Tuning a nanobody against a cupin domain protein

The target is an (S)-ureidoglycine aminohydrolase cupin domain-containing protein from Hyphomicrobiales, possibly just one domain of it. The site is a patch of strands and adjoining loops that mixes hydrophobic and charged side chains.

Target sequence: MTMPIFNIADDIDLTPAMPAQGREGGSYRRQIWQDSTENGTIVAVWKAEPGIYNYPGRDLEETFVVVEGEAIYSQADETPVTIGPGTIVSIARGVPSRLEILSPFRKLATVIPKP

The binder is a 119-residue nanobody, which starts as: QVQLAETGGGLVQPGGARTLSCAASESIFKTYIMGWYRQAPGKPRELVAEIFPLGFTNYGDSLKGRFTISRDNAANTVNLQMNNLAPEDTALYYCNAYRKTYKKAYDYWGQGTQVTVSS

Predicted complex (target, then binder):
Amino acid sequence: MTMPIFNIADDIDLTPAMPAQGREGGSYRRQIWQDSTENGTIVAVWKAEPGIYNYPGRDLEETFVVVEGEAIYSQADETPVTIGPGTIVSIARGVPSRLEILSPFRKLATVIPKP
Amino acid sequence: QVQLAETGGGLVQPGGARTLSCAASESIFKTYIMGWYRQAPGKPRELVAEIFPLGFTNYGDSLKGRFTISRDNAANTVNLQMNNLAPEDTALYYCNAYRKTYKKAYDYWGQGTQVTVSS
């Protein structure tokens, strides 16, 4: 059993960079504290360096809170929004998005793969 | 109290070229989406081009290819290169800087610089 207690600011060993399914480029990392075998819900930290991160519409829901850094966030056809620490974003199933990260960035994300 | 300083307007012959420049403070330039809009007499203001802090761009319909937006990080300017100008491009061109948070939008406009294309 892994330790269930973690500080979001802890140094996370994030190697190697992994491309996201269905897109090129970008660095991202995550660490999972909760992975429910009954519904597949994942709670994870995502860490990235500045750059443009494009996401296709995915068959999952995601809610995240920004812990560190600043980004310009765009969902589908919505007006771009600058987000920073404390901002909560919810991404509906199938909605494409873009995250233009302006500074070293962390988010705590809950991902729900099942409806 | 944000000031956007536009330069480069004037009279141009058909088929000619012109570059518009918009200077902003370093803080605006690094964090805002900046761009150019234009308004011809009797028409609504329309997007010409916009550029994000890390270089992502959007263009108004049918303007891509003739017009190019770019960033000059040394001068803190956003520049619009306009090629093959036609009378239909005659308009007042405005610099814009835009930033939205979940609570508030910051939307700043220059005074506009006139581009007139005449035979």
């Amino acid at each position: 059993m892994t330790m269930p207690i973690f500080n979001i600011a802890d140094d996370i060993d994030l190697t190697p960079a992994m491309p996201a399914q269905g897109r090129e480029g970008g660095s991202y990392r995550r660490q999972i504290w909760q992975d429910s075998t009954e519904n597949g819900t994942i709670v994870a930290v995502w860490k990235a360096e500045p750059g443009i991160y494009n996401y296709p519409g995915r068959d999952l829901e995601e809610t995240f809170v920004v812990v560190e850094g600043e980004a310009i966030y765009s969902q589908a056809d919505e007006t771009p929004v600058t987000i920073g620490p404390g901002t909560i974003v919810s991404i509906a199933r199938g909605v494409p998005s873009r995250l233009e990260i302006l500074s070293p960035f962390r988010k705590l994300a809950t991902v729900i793969p099942k409806p | 109290q944000v000031q956007l300083a536009e330069t480069g307007g004037g009279l141009v012959q058909p088929g000619g070229a012109r570059t518009l420049s918009c200077a902003a403070s370093e803080s605006i330039f690094k964090t805002y989406i900046m761009g150019w809009y234009r308004q011809a007499p009797g028409k609504p203001r329309e997007l010409v081009a916009e550029i994000f802090p890390l270089g992502f761009t959007n263009y108004g319909d049918s303007l891509k290819g003739r017009f190019t937006i770019s960033r000059d990080n040394a001068a803190n300017t956003v520049n619009l290169q306009m090629n093959n100008l036609a009378p239909e491009d005659t308009a007042l061109y405005y610099c814009n800087a835009y930033r939205k948070t979940y609570k508030k939008a910051y939307d700043y406009w220059g005074q506009g610089t006139q581009v007139t294309v005449s035979s």

Numbering runs sequentially along each chain rather than following an antibody scheme. Every structure and outcome here is computed, with nothing measured in a lab.

In the starting model, the binder's CDR2 loop lies against target residues including I72, R98, E100 and L102, while CDR3 reaches target E70 and the stretch from T79 to T82. Each step makes substitutions in the current lead, the best binder so far.

Do F56→L and Y98→I make the nanobody bind better?

Prediction: Yes, binding goes up. Leucine 56 keeps the contact with target R98 and adds target I52, suggesting that a branched side chain fits here better than a ring. Binder position 98 lets go of target T79, and binder K100 loses target V81. Either substitution could account for the gain, and both enter the current lead.

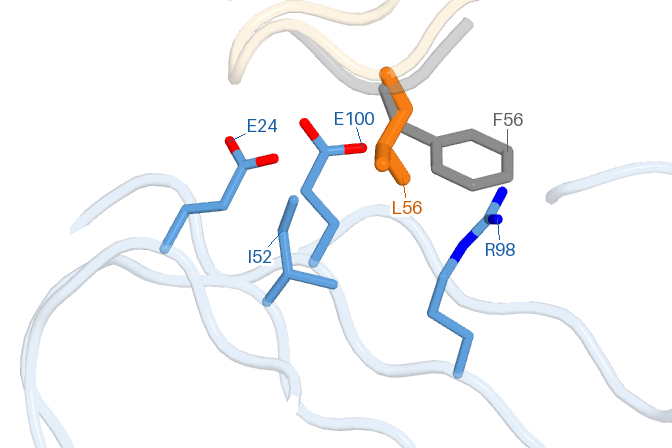
F56→L beside target I52, R98 and E100, with the old side chain gray, the new one orange and target residues blue. In every panel, a dashed line is a polar contact in that particular model; only those that persist from model to model count as bonds in the text.

How is binding affected by T31→V and L56→M?

Prediction: Negatively. Position 31 only grazes the target with either side chain. Methionine 56 holds target R98 but gives up I52, and binder L54 slips off target L102. Thinner hydrophobic packing may be the cost, and the lead stands.

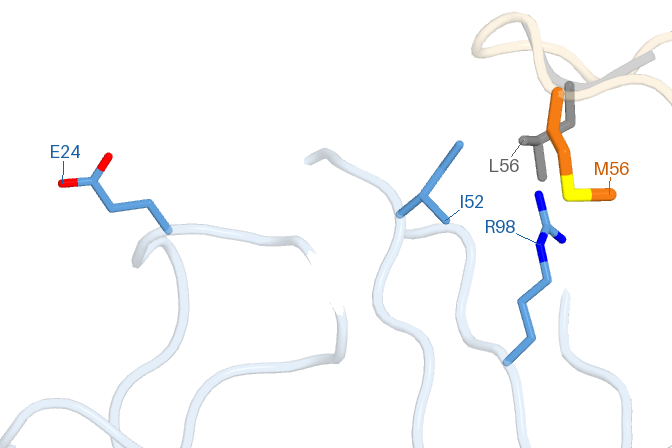
L56→M near target E24, I52 and R98.

Is the variant with L54→N and K100→N worth pursuing?

Prediction: No, it binds far worse. In the lead, L54 rests on target G51, I52, E100 and L102, and K100 forms a backbone hydrogen bond with target T82. The variant cannot be placed reliably, so its contacts are unknown, and it is dropped.

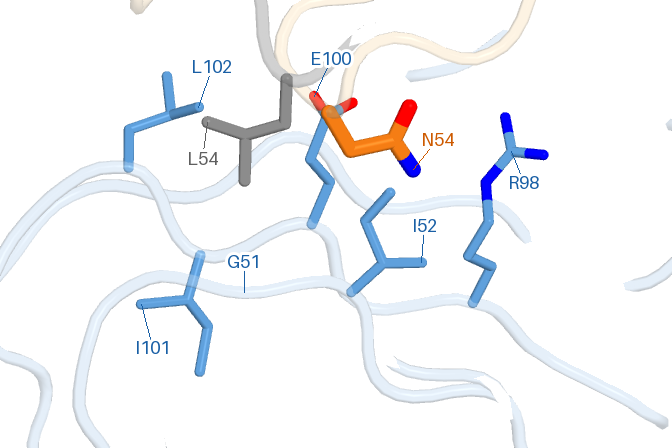
L54→N overlaid on the lead's pose, among target G51, I52, E100 and L102.

Do R99→K and K100→R improve binding?

Prediction: Yes, it improves. Lysine 99 is still positive and preserves both the salt bridge to target E70 and the contact with T82. Arginine 100 keeps the backbone bond to target T82 and also reaches T79, which may help, although binder I33 loses target P80. This pair is carried forward.

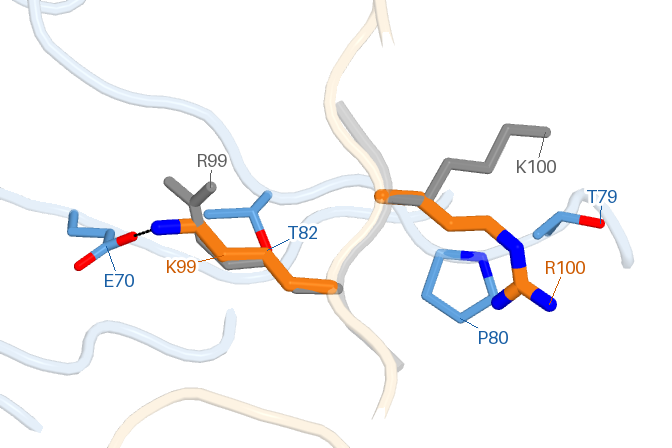
R99→K and K100→R with target E70, T79, P80 and T82.

What do G55→S and Y102→L do to binding?

Prediction: Very little. Serine 55 loses glycine's faint contact with target E100, and leucine 102 skims target V81, T82 and T87 where tyrosine skimmed only V81. Binder L54 also loses target L102. Both edited positions seem peripheral, and the lead is unchanged.

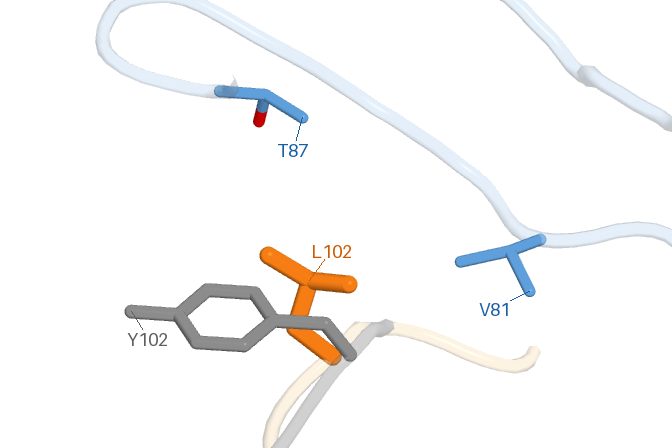
Y102→L next to target V81 and T87.

Is it worth combining F52→H, L54→Q, R100→K and Y102→L?

Prediction: Yes, the combination binds better. Histidine 52 gives up phenylalanine's contacts with target I72 and P80 but hydrogen bonds to E100. Glutamine 54 trades target L102 for P50 while keeping the backbone bond to E100. Lysine 100 loses target T79, and leucine 102 stays at the fringe.

A polar partner for the target's acidic E100 is a plausible benefit, though no substitution is tested alone. All four join the current lead.

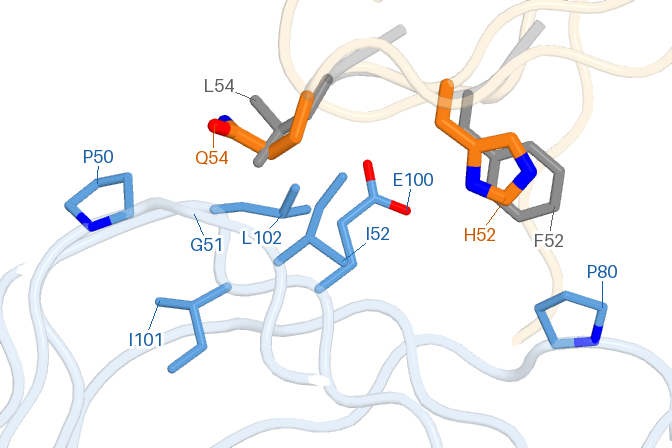
L54→Q and F52→H with target P50, G51, I52, P80 and E100.

Do T31→N, I33→V, L56→T and K100→D strengthen binding?

Prediction: No, it becomes far weaker. No dependable pose emerges, and the lead stays. The substitutions disturb T31, which now rests on target L102, and L56, which covers target I52 and R98. Aspartate 100 also brings negative charge near target E70, a possible source of repulsion.

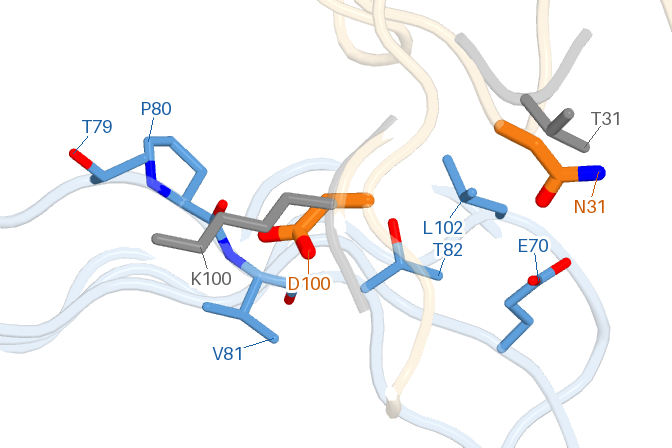
K100→D and T31→N overlaid on the lead's pose, near target E70, T82 and L102.

How does binding respond to T31→R, K100→V, T101→V and L102→F?

Prediction: It falls sharply. The lead uses T31 against target L102 and the K100 backbone against target T82, while binder positions 101 and 102 only brush the surface. The variant's placement is too uncertain to show which change hurts, and none is kept.

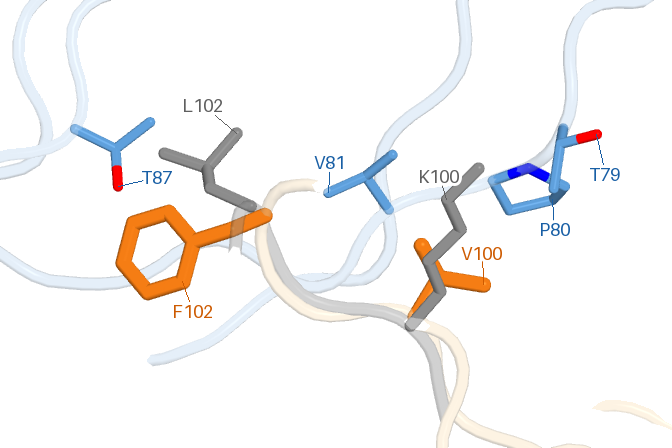
L102→F and K100→V overlaid on the lead's pose, by target T79, P80, V81 and T87.

Is a variant carrying T31→I, P53→K, Q54→K and K100→H worth taking further?

Prediction: No, it binds much worse. In the lead, P53 sits against target I72 and L102, and Q54 spans target P50, G51, I52 and E100. Lysine may be a poor replacement for a compact proline on that hydrophobic patch, but without a trustworthy pose this is conjecture. The lead holds.

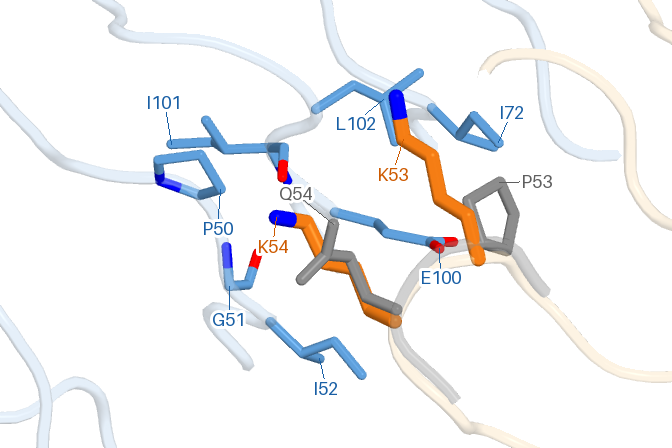
Q54→K and P53→K overlaid on the lead's pose, with target P50, I72, E100 and L102.

Do Q54→R, L56→W, K100→R and L102→T give tighter binding?

Prediction: No, it weakens. Arginine 54 exchanges target G51 for L102, arginine 100 regains target T79, and threonine 102 remains marginal. Tryptophan 56 keeps target R98 but misses I52, as methionine did, which may contribute. The set is discarded.

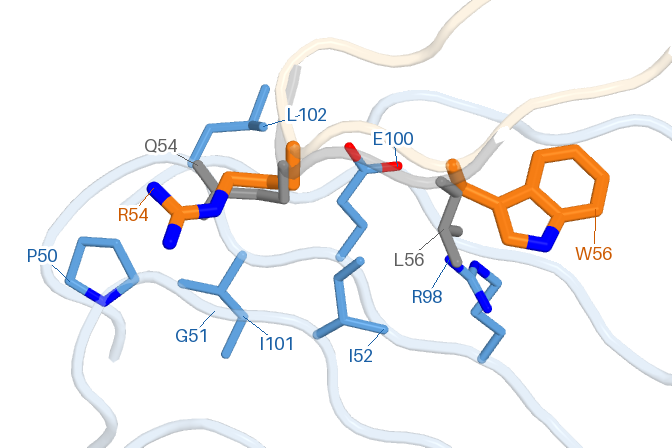
Q54→R and L56→W among target P50, I52, R98, E100 and L102.

What effect do L56→V and L102→I have on binding?

Prediction: A negative one. Valine 56 retains target I52 and R98 and adds E100, while isoleucine 102 makes only glancing contact. Binder Q54, however, loses its packing and backbone bond with target E100, bonding to the target's I101 backbone instead. That rearrangement may outweigh the new contact, and the lead keeps both leucines.

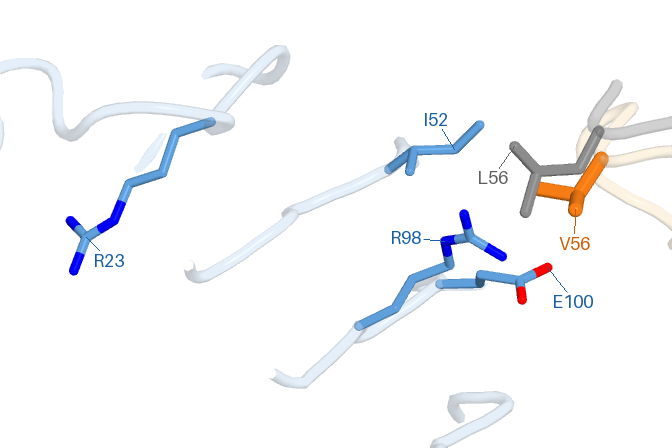
L56→V beside target I52, R98 and E100.

Are H52→F, Q54→L, I98→R and L102→Y worth adopting?

Prediction: No, binding is worse. Three of these restore starting residues, and arginine 98 finds no stable partner. Phenylalanine 52 recovers target I72 and P80, and leucine 54 swaps target P50 for L102, but the histidine's hydrogen bond to target E100 disappears. This supports the idea that the polar pair suits the site, and it stays in the lead.

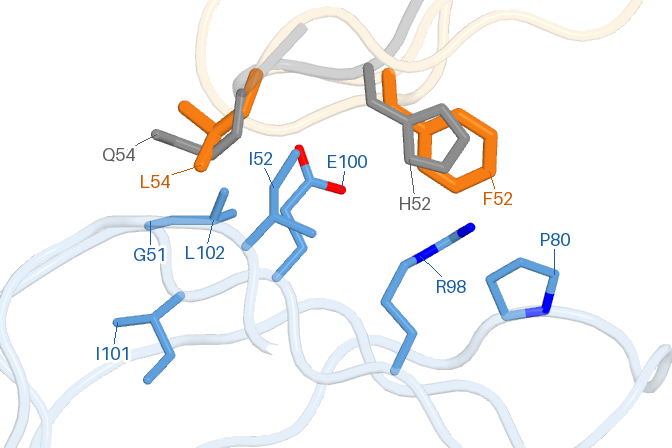
Q54→L and H52→F with target G51, I52, P80, E100 and L102.

Do L56→Q and L102→R help the nanobody bind?

Prediction: No, binding drops a long way. Glutamine 56 still touches target I52 and now hydrogen bonds to R98, while arginine 102 hardly engages. Elsewhere, binder K99 loses its salt bridge to target E70, a possible cause of the drop. Neither substitution is retained.

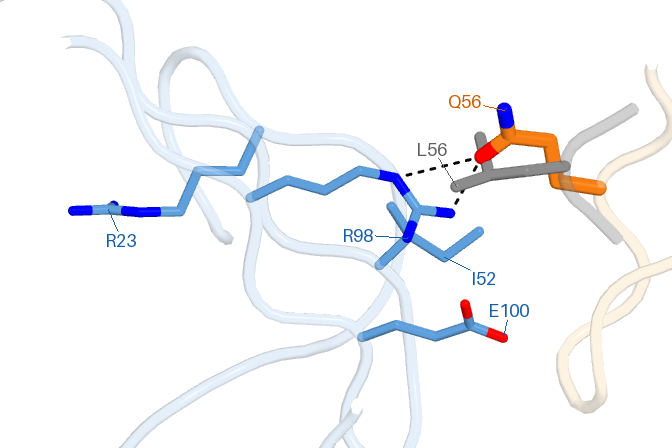
L56→Q near target I52, R98 and E100.

How is binding affected by Q54→H and K99→L?

Prediction: It suffers. Histidine 54 trades target P50 for L102 and gains a hydrogen bond to E100. Leucine 99 still lies against target T82 but has no charge to pair with E70. Again, a new hydrogen bond appears not to compensate for the salt bridge, and the lead stands.

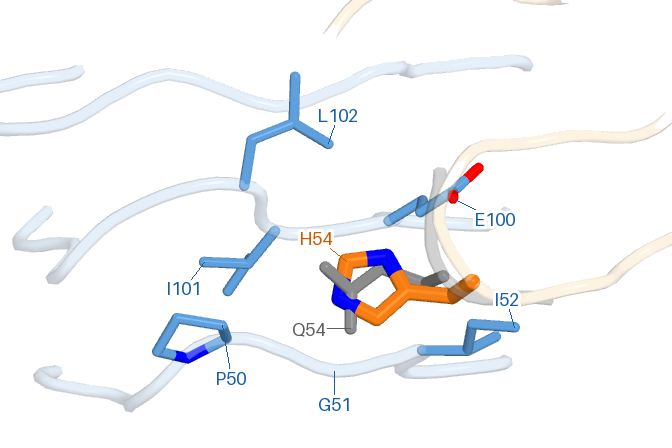
Q54→H among target P50, G51, I52, E100 and L102.

Is the variant with P53→T, L56→N, T101→L and L102→F worth pursuing?

Prediction: No, it binds far worse. It puts polar side chains where P53 meets target I72 and L102 and where L56 meets target I52 and R98, and it alters two fringe CDR3 positions. Lost hydrophobic packing is a reasonable guess, but there is no credible pose to check. The variant is set aside.

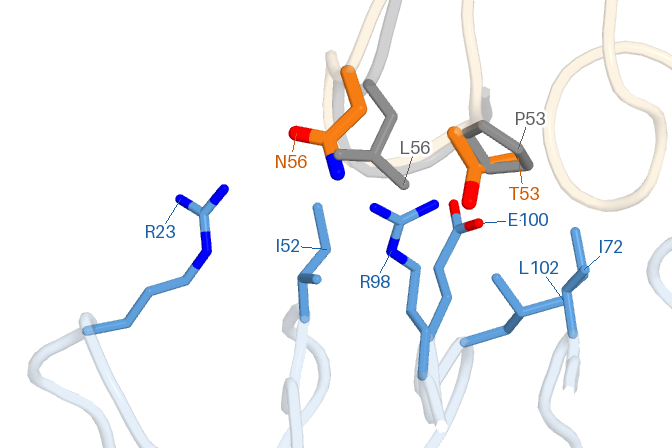
P53→T and L56→N overlaid on the lead's pose, near target I52, I72, R98 and L102.

Do P53→Y and L56→F make binding stronger?

Prediction: No, it is much weaker. The rings may be too bulky for the spaces that proline and leucine fill beside target I72 and I52, though the complex cannot be modelled with confidence. The starting design accommodates F56, so suspicion leans toward tyrosine 53. Neither is kept.

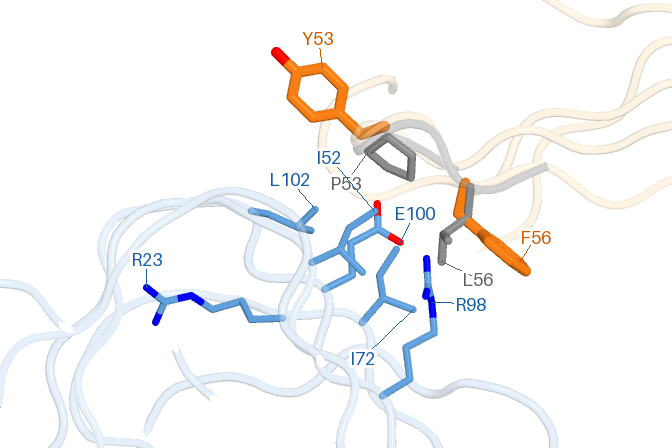
P53→Y and L56→F with target I52, I72, R98 and L102.

The best design overall is the lead from the sixth step, which differs from the start by F52→H, L54→Q, F56→L, Y98→I, R99→K and Y102→L. It has a confidently modelled interface and is predicted to bind far better than the original.

Final sequence: QVQLAETGGGLVQPGGARTLSCAASESIFKTYIMGWYRQAPGKPRELVAEIHPQGLTNYGDSLKGRFTISRDNAANTVNLQMNNLAPEDTALYYCNAIKKTLKKAYDYWGQGTQVTVSS

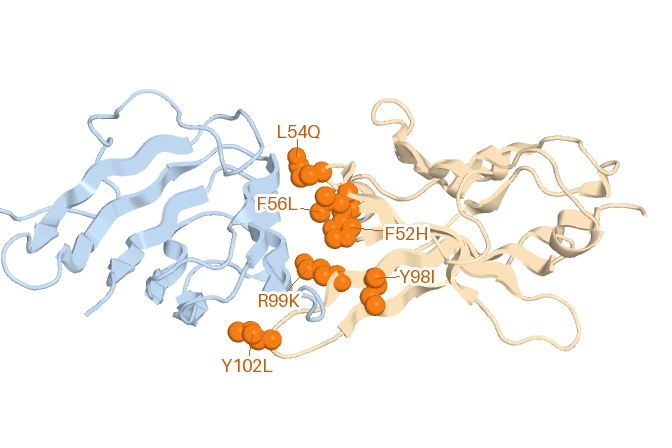
The whole final complex, with the target pale blue, the binder pale orange and side chains that differ from the start as orange spheres.

So what does this target want? In CDR2, the predictions favor polar residues around target E100, with binder H52 hydrogen bonding to it and Q54 adding packing and a backbone bond. They also favor modestly sized hydrophobic residues alongside: P53 against target I72 and L102, and L56 across target I52 and R98. From CDR1, T31 adds a contact with target L102.

In CDR3, the predictions favor a positive side chain at 99 to pair with target E70, and lysine or arginine at 100, whose backbone bonds to target T82. They argue against losing that salt bridge, replacing P53, or putting aromatic or polar residues at 56, with the caution that each of these lessons comes from substitutions made in groups.